# Exploring nanobody replacements against a DUF1904 protein

The target is a DUF1904 domain-containing protein from the bacterial family Pseudobdellovibrionaceae. The site is made mostly of loops, with a short helical stretch and the end of the chain. Every structure and binding effect described here is computed, not measured.

Target sequence: MPHIRIRSLSDSAVQDLSASLPTELAKILNTPEDNFTIEKIATTFYRHGKSLPDGEGDPMIEFLWFDRGSEIRDAAAKKVTDLVRQHTTSEYIAVVFANLPPDHYYENGVKF

Starting nanobody: EVQLVESGGGLVQAGGSLRLSCVASGITVEHSYLAWYRQPPGNERDWVATIHWSKTYYADSVKGRFTVSRDNAKNTLYLQMNSLEPEDTATYYCWDEARNIWGQGTLVTVSS

Backbone model:
Amino acid sequence: MPHIRIRSLSDSAVQDLSASLPTELAKILNTPEDNFTIEKIATTFYRHGKSLPDGEGDPMIEFLWFDRGSEIRDAAAKKVTDLVRQHTTSEYIAVVFANLPPDHYYENGVKF
Amino acid sequence: EVQLVESGGGLVQAGGSLRLSCVASGITVEHSYLAWYRQPPGNERDWVATIHWSKTYYADSVKGRFTVSRDNAKNTLYLQMNSLEPEDTATYYCWDEARNIWGQGTLVTVSS
């Protein structure tokens, strides 16, 4: 853990980020690279009655993680933004953190 | 409440060995995501080793010399440190990733 969900980037961009994100975030998050799970979520965004098909919206990067405080979160958000900019022309990159209570997380049916 | 208490540090000559212990309460070490970190004098904390289920992970600088393990009956995490070098001098901490809880640390000094 963390689990990273990526919206509005191409398959090839997510593939490249799946290599760089764990490498660049491991020390910042105090976790080994093997703990990272990364997925692409195909998404259609809507703005003012107009659809933006998958890949045409602004990138959105969502962390499901155990909270590490604001200092680490800020450093992670900056690093993610820097890496994602290499894969998009969008002026907006959103990074969102969803904190998991440890007792709401299960592996192999066992509470963490 | 979760507490982590490290012990087993001390002064050792280069090439020597030490075993560190981290006794946990309020969590079960068998199911937890637990790690060893170290903080050399005047430096940041660096990741050393992690154990999760049956998987172990090591920083490159300690691979082949250090072994992380646990004793579930004693609810204790261990770090076996062999072939110690002066660069291994640090305060060693055990860390619960899910709750972001650190022990108080145990000092290891490796003399040349």

Residues are numbered sequentially along each chain, without an antibody numbering scheme. The nanobody meets the target with its framework as well as its variable loops, CDR1, CDR2 and CDR3. Each trial makes one replacement in the best nanobody so far, called the reference, and is compared with it.

## Tyrosine 57 to leucine

The nanobody's Tyr57, in CDR2, lies against target Pro32 and Asp34. Replacing it with leucine leaves predicted binding about the same, and the starting design remains the reference. Leucine keeps the Asp34 contact but loses Pro32. New CDR3 contacts with target Phe66 and Arg68 may offset that loss.

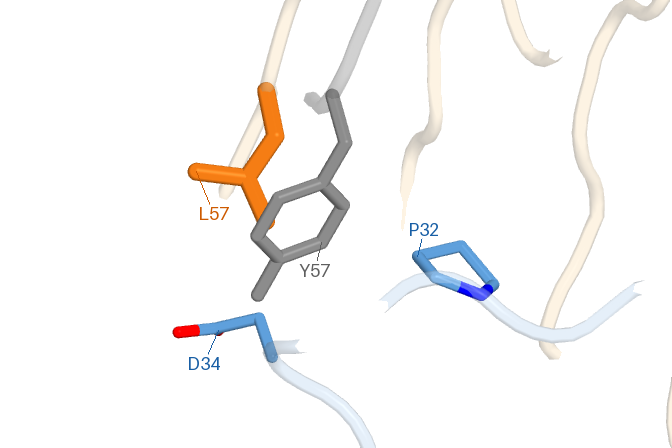
Tyrosine 57 to leucine, with the old side chain in gray, the new one in orange, and target Pro32 and Asp34 in blue. Throughout, dashed lines are the polar contacts of just the one model drawn; the text counts only contacts that most of the models share.

## Arginine 99 to lysine

In CDR3, Arg99 rests on target Pro102 and hydrogen bonds to the backbone of Phe112. Lysine is predicted to weaken binding, so arginine stays. The variant has no reliable bound arrangement to inspect, but the result suggests that positive charge alone is not enough here.

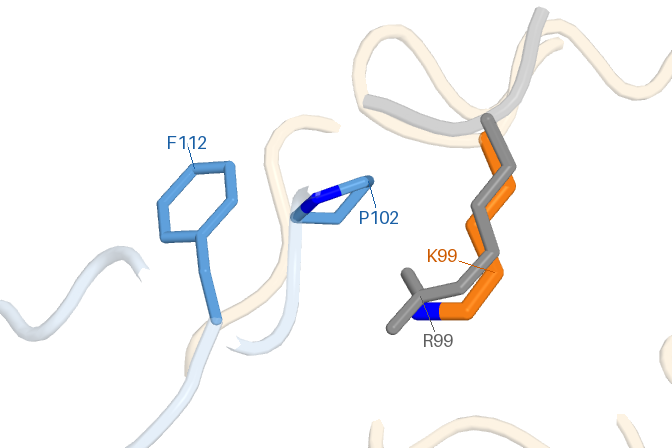
Arginine 99 to lysine, beside target Pro102 and Phe112.

## Histidine 52 to threonine

His52 in CDR2 hydrogen bonds to target Glu107. With threonine, predicted binding is essentially unchanged, and the reference keeps histidine. Threonine only grazes target Asn35, and the hydrogen bonds to Glu107 from both this position and neighboring Trp53 disappear. They seem dispensable in this setting, perhaps because the nanobody's Tyr33 now touches Glu107.

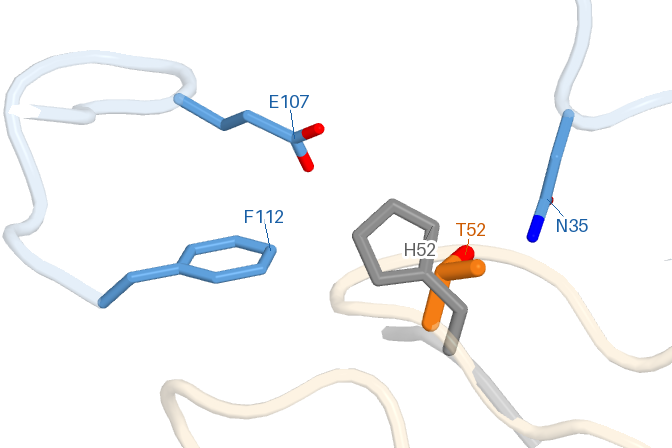
Histidine 52 to threonine, with target Asn35, Glu107 and Phe112.

## Tyrosine 33 to aspartate

Tyr33 in CDR1 sits against target Asn35 and Phe112. Aspartate is predicted to weaken binding and is not kept. The complex is too uncertain to read contacts from, though a short, charged side chain is plausibly a poor substitute for a broad ring beside phenylalanine.

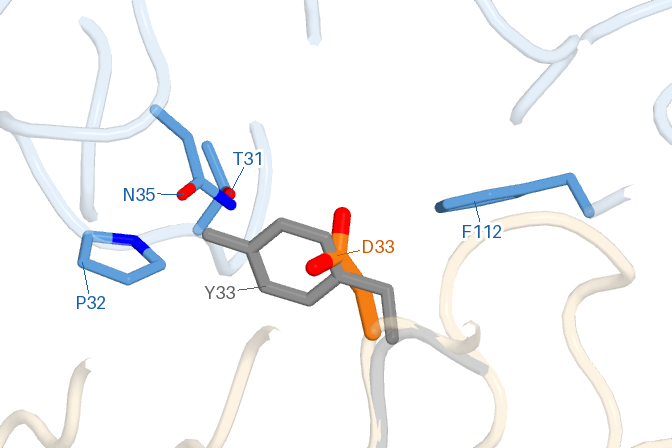
Tyrosine 33 to aspartate, with target Thr31, Pro32, Asn35 and Phe112.

## Threonine 50 to methionine

Thr50 in CDR2 touches target Pro32. Methionine is predicted to strengthen binding greatly, and this design becomes the reference.

Met50 touches the same proline, but its surroundings change. The backbones of framework Arg45 and Trp47 gain hydrogen bonds to target Asn30, and Trp47 also meets Thr31. Some contacts go, including the hydrogen bond from the nanobody's Glu97 to Thr31. A long, flexible, nonpolar side chain probably suits the proline ring better and may help the framework settle against this loop.

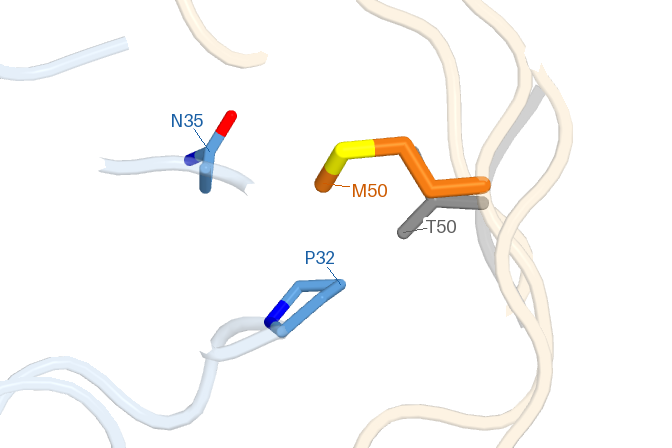
Threonine 50 to methionine, near target Pro32 and Asn35.

## Tryptophan 53 to arginine

Trp53 in CDR2 lies along target Glu107 and Asn108 and hydrogen bonds to the glutamate. The prediction for arginine is weaker binding, so tryptophan remains. Arginine forms a salt bridge with Glu107 but gives up the ring's packing. Pairing opposite charges apparently does not repay the lost surface contact.

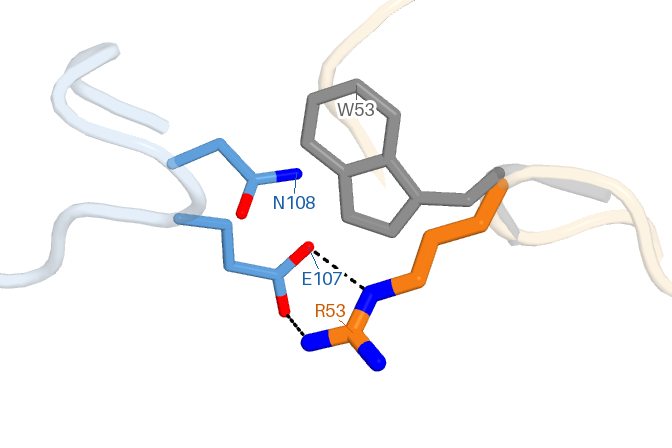
Tryptophan 53 to arginine, beside target Glu107 and Asn108.

## Glutamate 97 to aspartate

Glu97 in CDR3 touches target Met1 and Phe66, hydrogen bonds to Asn35 and the Met1 backbone, and forms a salt bridge with Arg68. Shortening it to aspartate is predicted to weaken binding, and the reference stands. Aspartate keeps the salt bridge and adds a backbone hydrogen bond to Arg68, but loses the other partners. Since the charge is the same, reach is the likely difference.

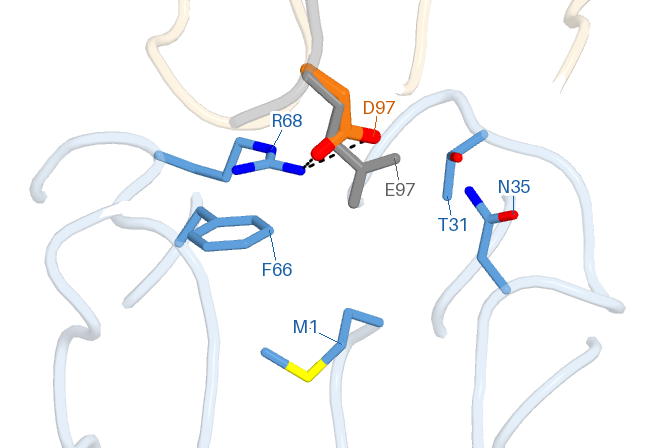
Glutamate 97 to aspartate, among target Met1, Thr31, Asn35, Phe66 and Arg68.

## Arginine 99 to isoleucine

The nanobody's Arg99 still contacts target Pro102 and the Phe112 backbone. Isoleucine is predicted to weaken binding sharply and is dropped. It preserves the Pro102 contact, but its hydrocarbon side chain cannot make the hydrogen bond. Together with the lysine result, this points to a role for arginine's long reach and its guanidinium tip, a versatile hydrogen bond donor.

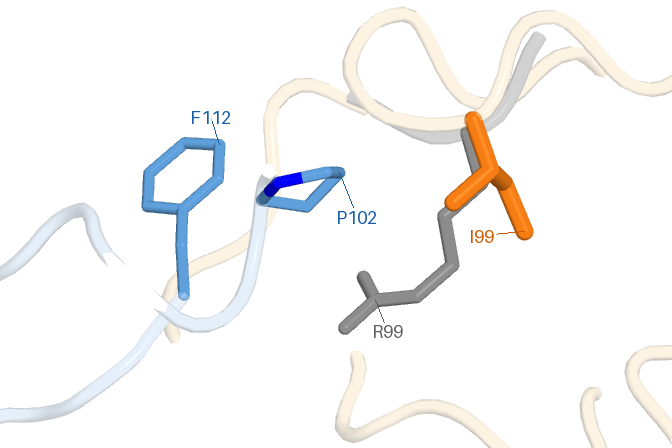
Arginine 99 to isoleucine, with target Pro102 and Phe112.

## Serine 32 to valine

Ser32 in CDR1 makes only glancing contact with target Phe112. Valine is predicted to strengthen binding, and it joins Met50 in the reference. Val32 sits against Phe112, and the nanobody's His31 now does too. Exchanging a small polar group for a branched nonpolar one probably gives the target's aromatic ring a better surface to rest on.

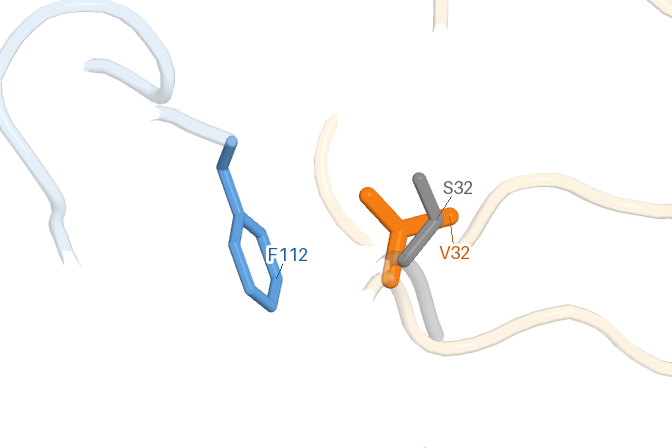
Serine 32 to valine, next to target Phe112.

## Arginine 99 to serine

This trial puts serine in place of the nanobody's Arg99, which spans target Pro102 and the Phe112 backbone. Predicted binding weakens greatly, so arginine is retained. Serine has no consistent target contact, the nanobody shifts, and framework Arg45 and Trp47 lose their hydrogen bonds to target Asn30. Arg99 may therefore help position the whole nanobody.

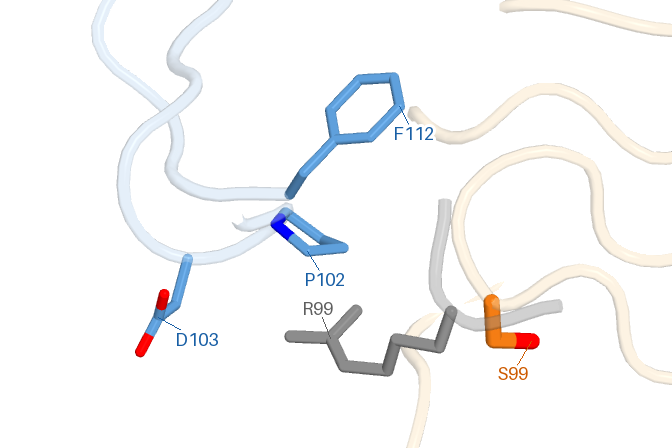
Arginine 99 to serine, with target Pro102, Asp103 and Phe112.

## Tyrosine 57 to leucine, alongside Met50 and Val32

Leucine again replaces the nanobody's Tyr57, which still lies on target Pro32 and Asp34. This time it is predicted to weaken binding, and tyrosine stays. Leucine touches both residues, so the local contacts do not explain the result, although the nanobody's Glu97 loses its hydrogen bond to the target's Met1 backbone. A replacement that looks neutral in one design can carry a cost in another.

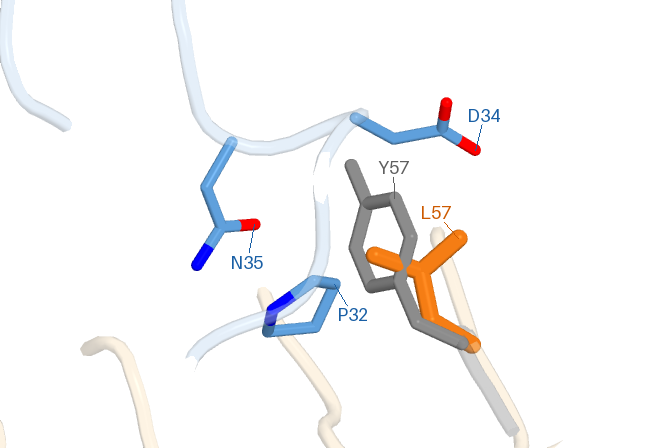
Tyrosine 57 to leucine, with target Pro32, Asp34 and Asn35.

## Tyrosine 57 to threonine

The same CDR2 tyrosine over target Pro32 and Asp34 now becomes threonine. This replacement is predicted to weaken binding substantially and is set aside. Threonine loses Pro32 and merely brushes Asp34, while framework Arg45 and Trp47 lose their hydrogen bonds to target Asn30. The trend from tyrosine through leucine to threonine suggests that a large side chain is needed to cover this patch.

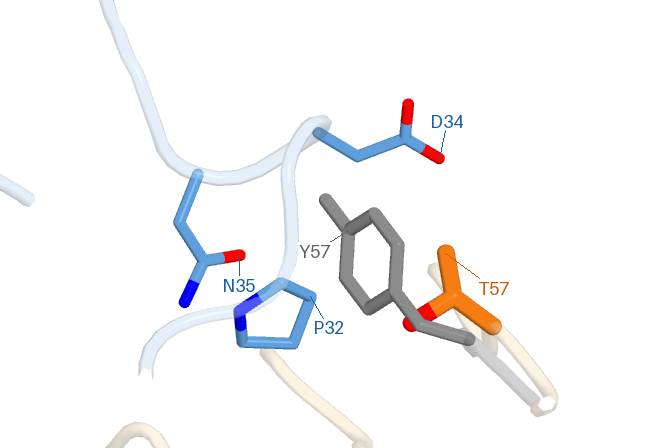
Tyrosine 57 to threonine, near target Pro32, Asp34 and Asn35.

## Histidine 52 to tyrosine

Tyrosine replaces the nanobody's His52, a hydrogen bond partner of target Glu107. A large weakening of binding is predicted, leaving the reference unchanged. No dependable model of the complex emerges. Because the smaller threonine is tolerated in the starting design, crowding is one possible cause.

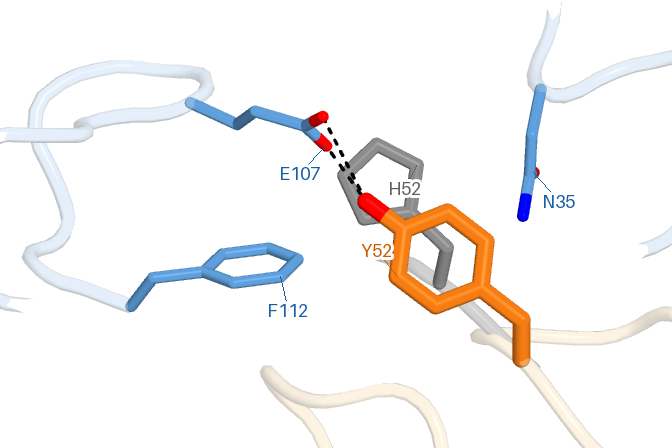
Histidine 52 to tyrosine, with target Asn35, Glu107 and Phe112.

## Tryptophan 95 to glutamate

Trp95 in CDR3 leans on target Thr31 and Arg68. Glutamate is predicted to weaken binding and is not carried forward. Although its charge could in principle pair with Arg68, it finds no lasting partner on the target. Losing the broad tryptophan ring probably costs more than the rearranged contacts of the nanobody's Tyr33 and Glu97 return.

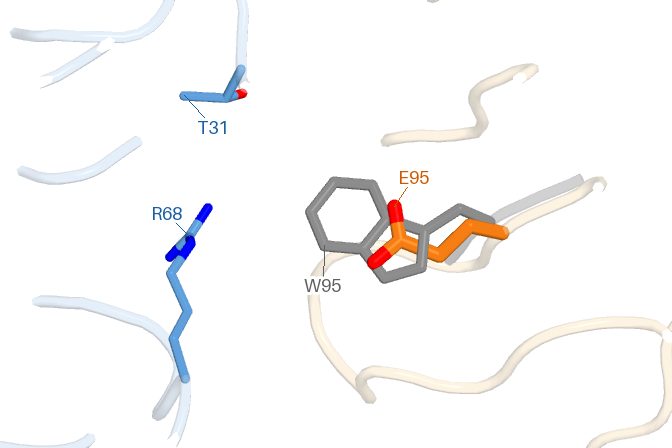
Tryptophan 95 to glutamate, beside target Thr31 and Arg68.

## Glutamate 97 to phenylalanine

In the current reference, Glu97 hydrogen bonds to the backbone of target Met1 and touches Phe66. With phenylalanine, binding is predicted to weaken greatly, so glutamate stays. The ring contacts Met1 and Phe66, and the residue's backbone bonds to Arg68, but the Met1 hydrogen bond is gone. Taken with aspartate, this suggests that the position needs both length and a polar, perhaps acidic, tip.

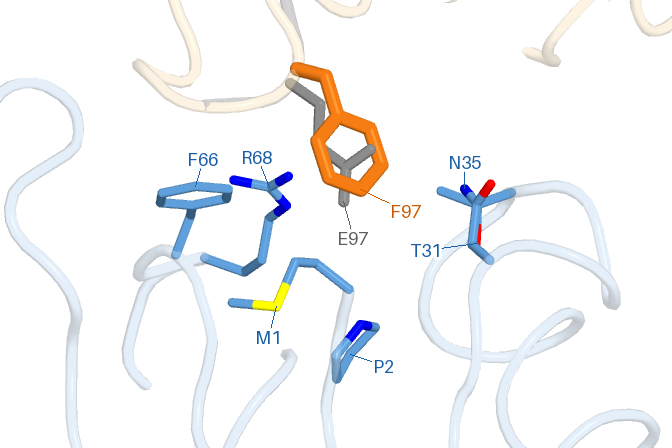
Glutamate 97 to phenylalanine, among target Met1, Pro2, Thr31, Asn35, Phe66 and Arg68.

## Tyrosine 33 to serine

The nanobody's Tyr33 now rests against target Met1 and Phe112. Serine weakens predicted binding, and the reference holds. It touches Phe112 but not Met1, while the nanobody's His31 loses its contact with Phe112 and its hydrogen bond to the target's Lys111 backbone. Tyrosine may support the neighboring part of CDR1 as well as making contacts itself.

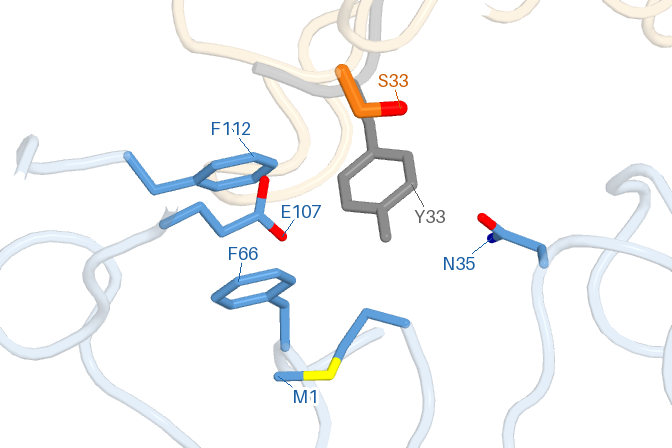
Tyrosine 33 to serine, with target Met1, Asn35, Phe66, Glu107 and Phe112.

## Alanine 98 to glutamate

Ala98 in CDR3 nestles among target Phe66, Pro102 and Phe112. Glutamate is predicted to weaken binding severely and is discarded. The nanobody cannot be placed with confidence, but a larger, charged side chain is likely a poor match for this nonpolar pocket.

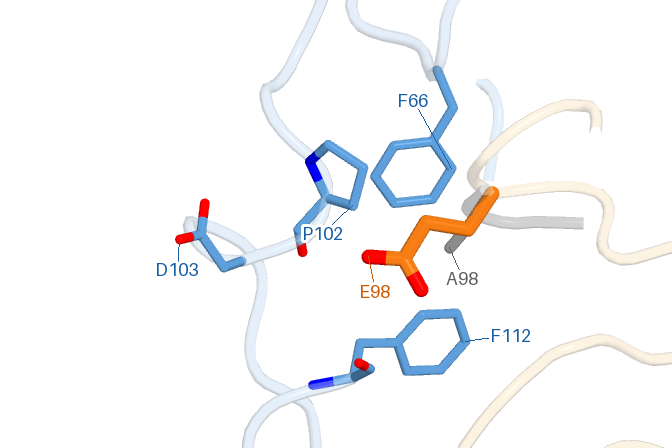
Alanine 98 to glutamate, with target Phe66, Pro102, Asp103 and Phe112.

## Tyrosine 33 to phenylalanine

This replacement removes only the hydroxyl from the nanobody's Tyr33, which contacts target Met1 and Phe112. It is predicted to weaken binding greatly, so tyrosine remains. Phenylalanine keeps Phe112 but trades Met1 for Asn35, and the nanobody's His31 again loses its hold on Lys111 and Phe112. The hydroxyl may help orient the ring, though the contacts do not explain why phenylalanine costs more than serine.

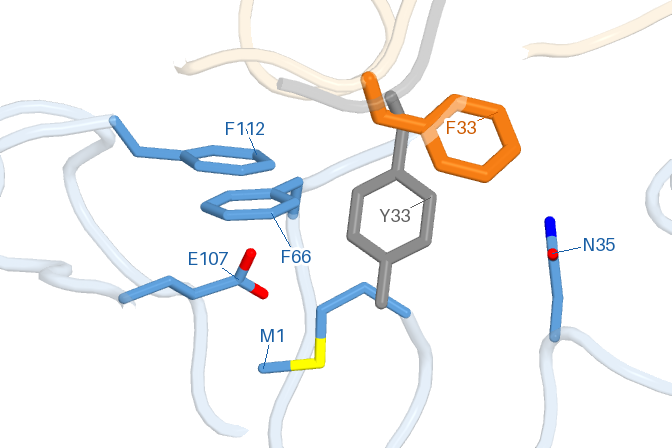
Tyrosine 33 to phenylalanine, among target Met1, Asn35, Phe66, Glu107 and Phe112.

## Alanine 98 to phenylalanine

Phenylalanine takes the place of the nanobody's Ala98, between target Phe66, Pro102 and Phe112. The prediction is much weaker binding, and alanine is kept. The ring touches Phe66 and Phe112 and reaches target Tyr105, but loses Pro102. The nanobody's His31, Val32 and Trp95 also lose contacts. As both charged and nonpolar replacements fare badly, size is the likely common problem.

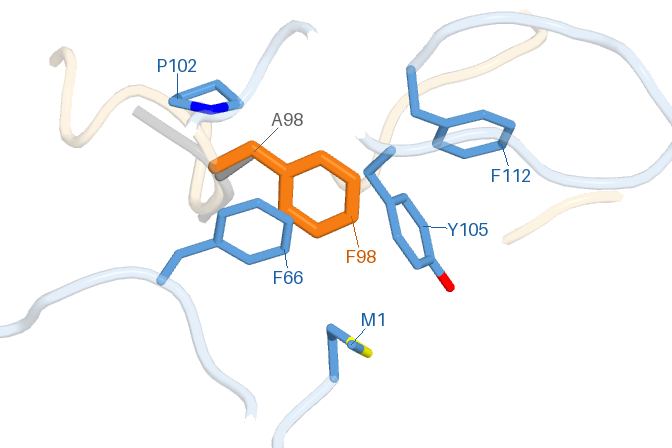
Alanine 98 to phenylalanine, with target Met1, Phe66, Pro102, Tyr105 and Phe112.

## The resulting design and what the target wants

The best design carries threonine 50 to methionine and serine 32 to valine. Together they are predicted to strengthen binding greatly over the start, and the interface is modelled with confidence.

Final nanobody: EVQLVESGGGLVQAGGSLRLSCVASGITVEHVYLAWYRQPPGNERDWVAMIHWSKTYYADSVKGRFTVSRDNAKNTLYLQMNSLEPEDTATYYCWDEARNIWGQGTLVTVSS

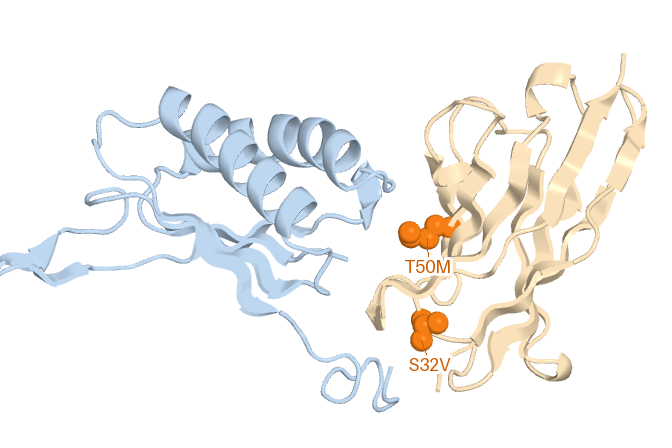
The whole final complex, with the target in pale blue, the nanobody in pale orange, and its Met50 and Val32 side chains as orange spheres.

The predictions favor nonpolar contact around target Pro32 and Phe112. At Pro32, that means methionine at nanobody position 50 and a large ring at 57, with the framework hydrogen bonded to nearby Asn30. At Phe112, it means valine at nanobody position 32, tyrosine with its hydroxyl at 33, and a side chain as small as alanine at 98.

Elsewhere on the nanobody, they favor the reach and hydrogen bonding of Glu97 and Arg99 and the broad rings of Trp53 and Trp95. Position 52 accepts histidine or, at least in the starting design, threonine. The predictions argue against adding bulk at 52 or 98, trading interface aromatic rings for charged groups, and assuming that a similar side chain will do: lysine at 99, aspartate at 97 and phenylalanine at 33 are all expected to weaken binding.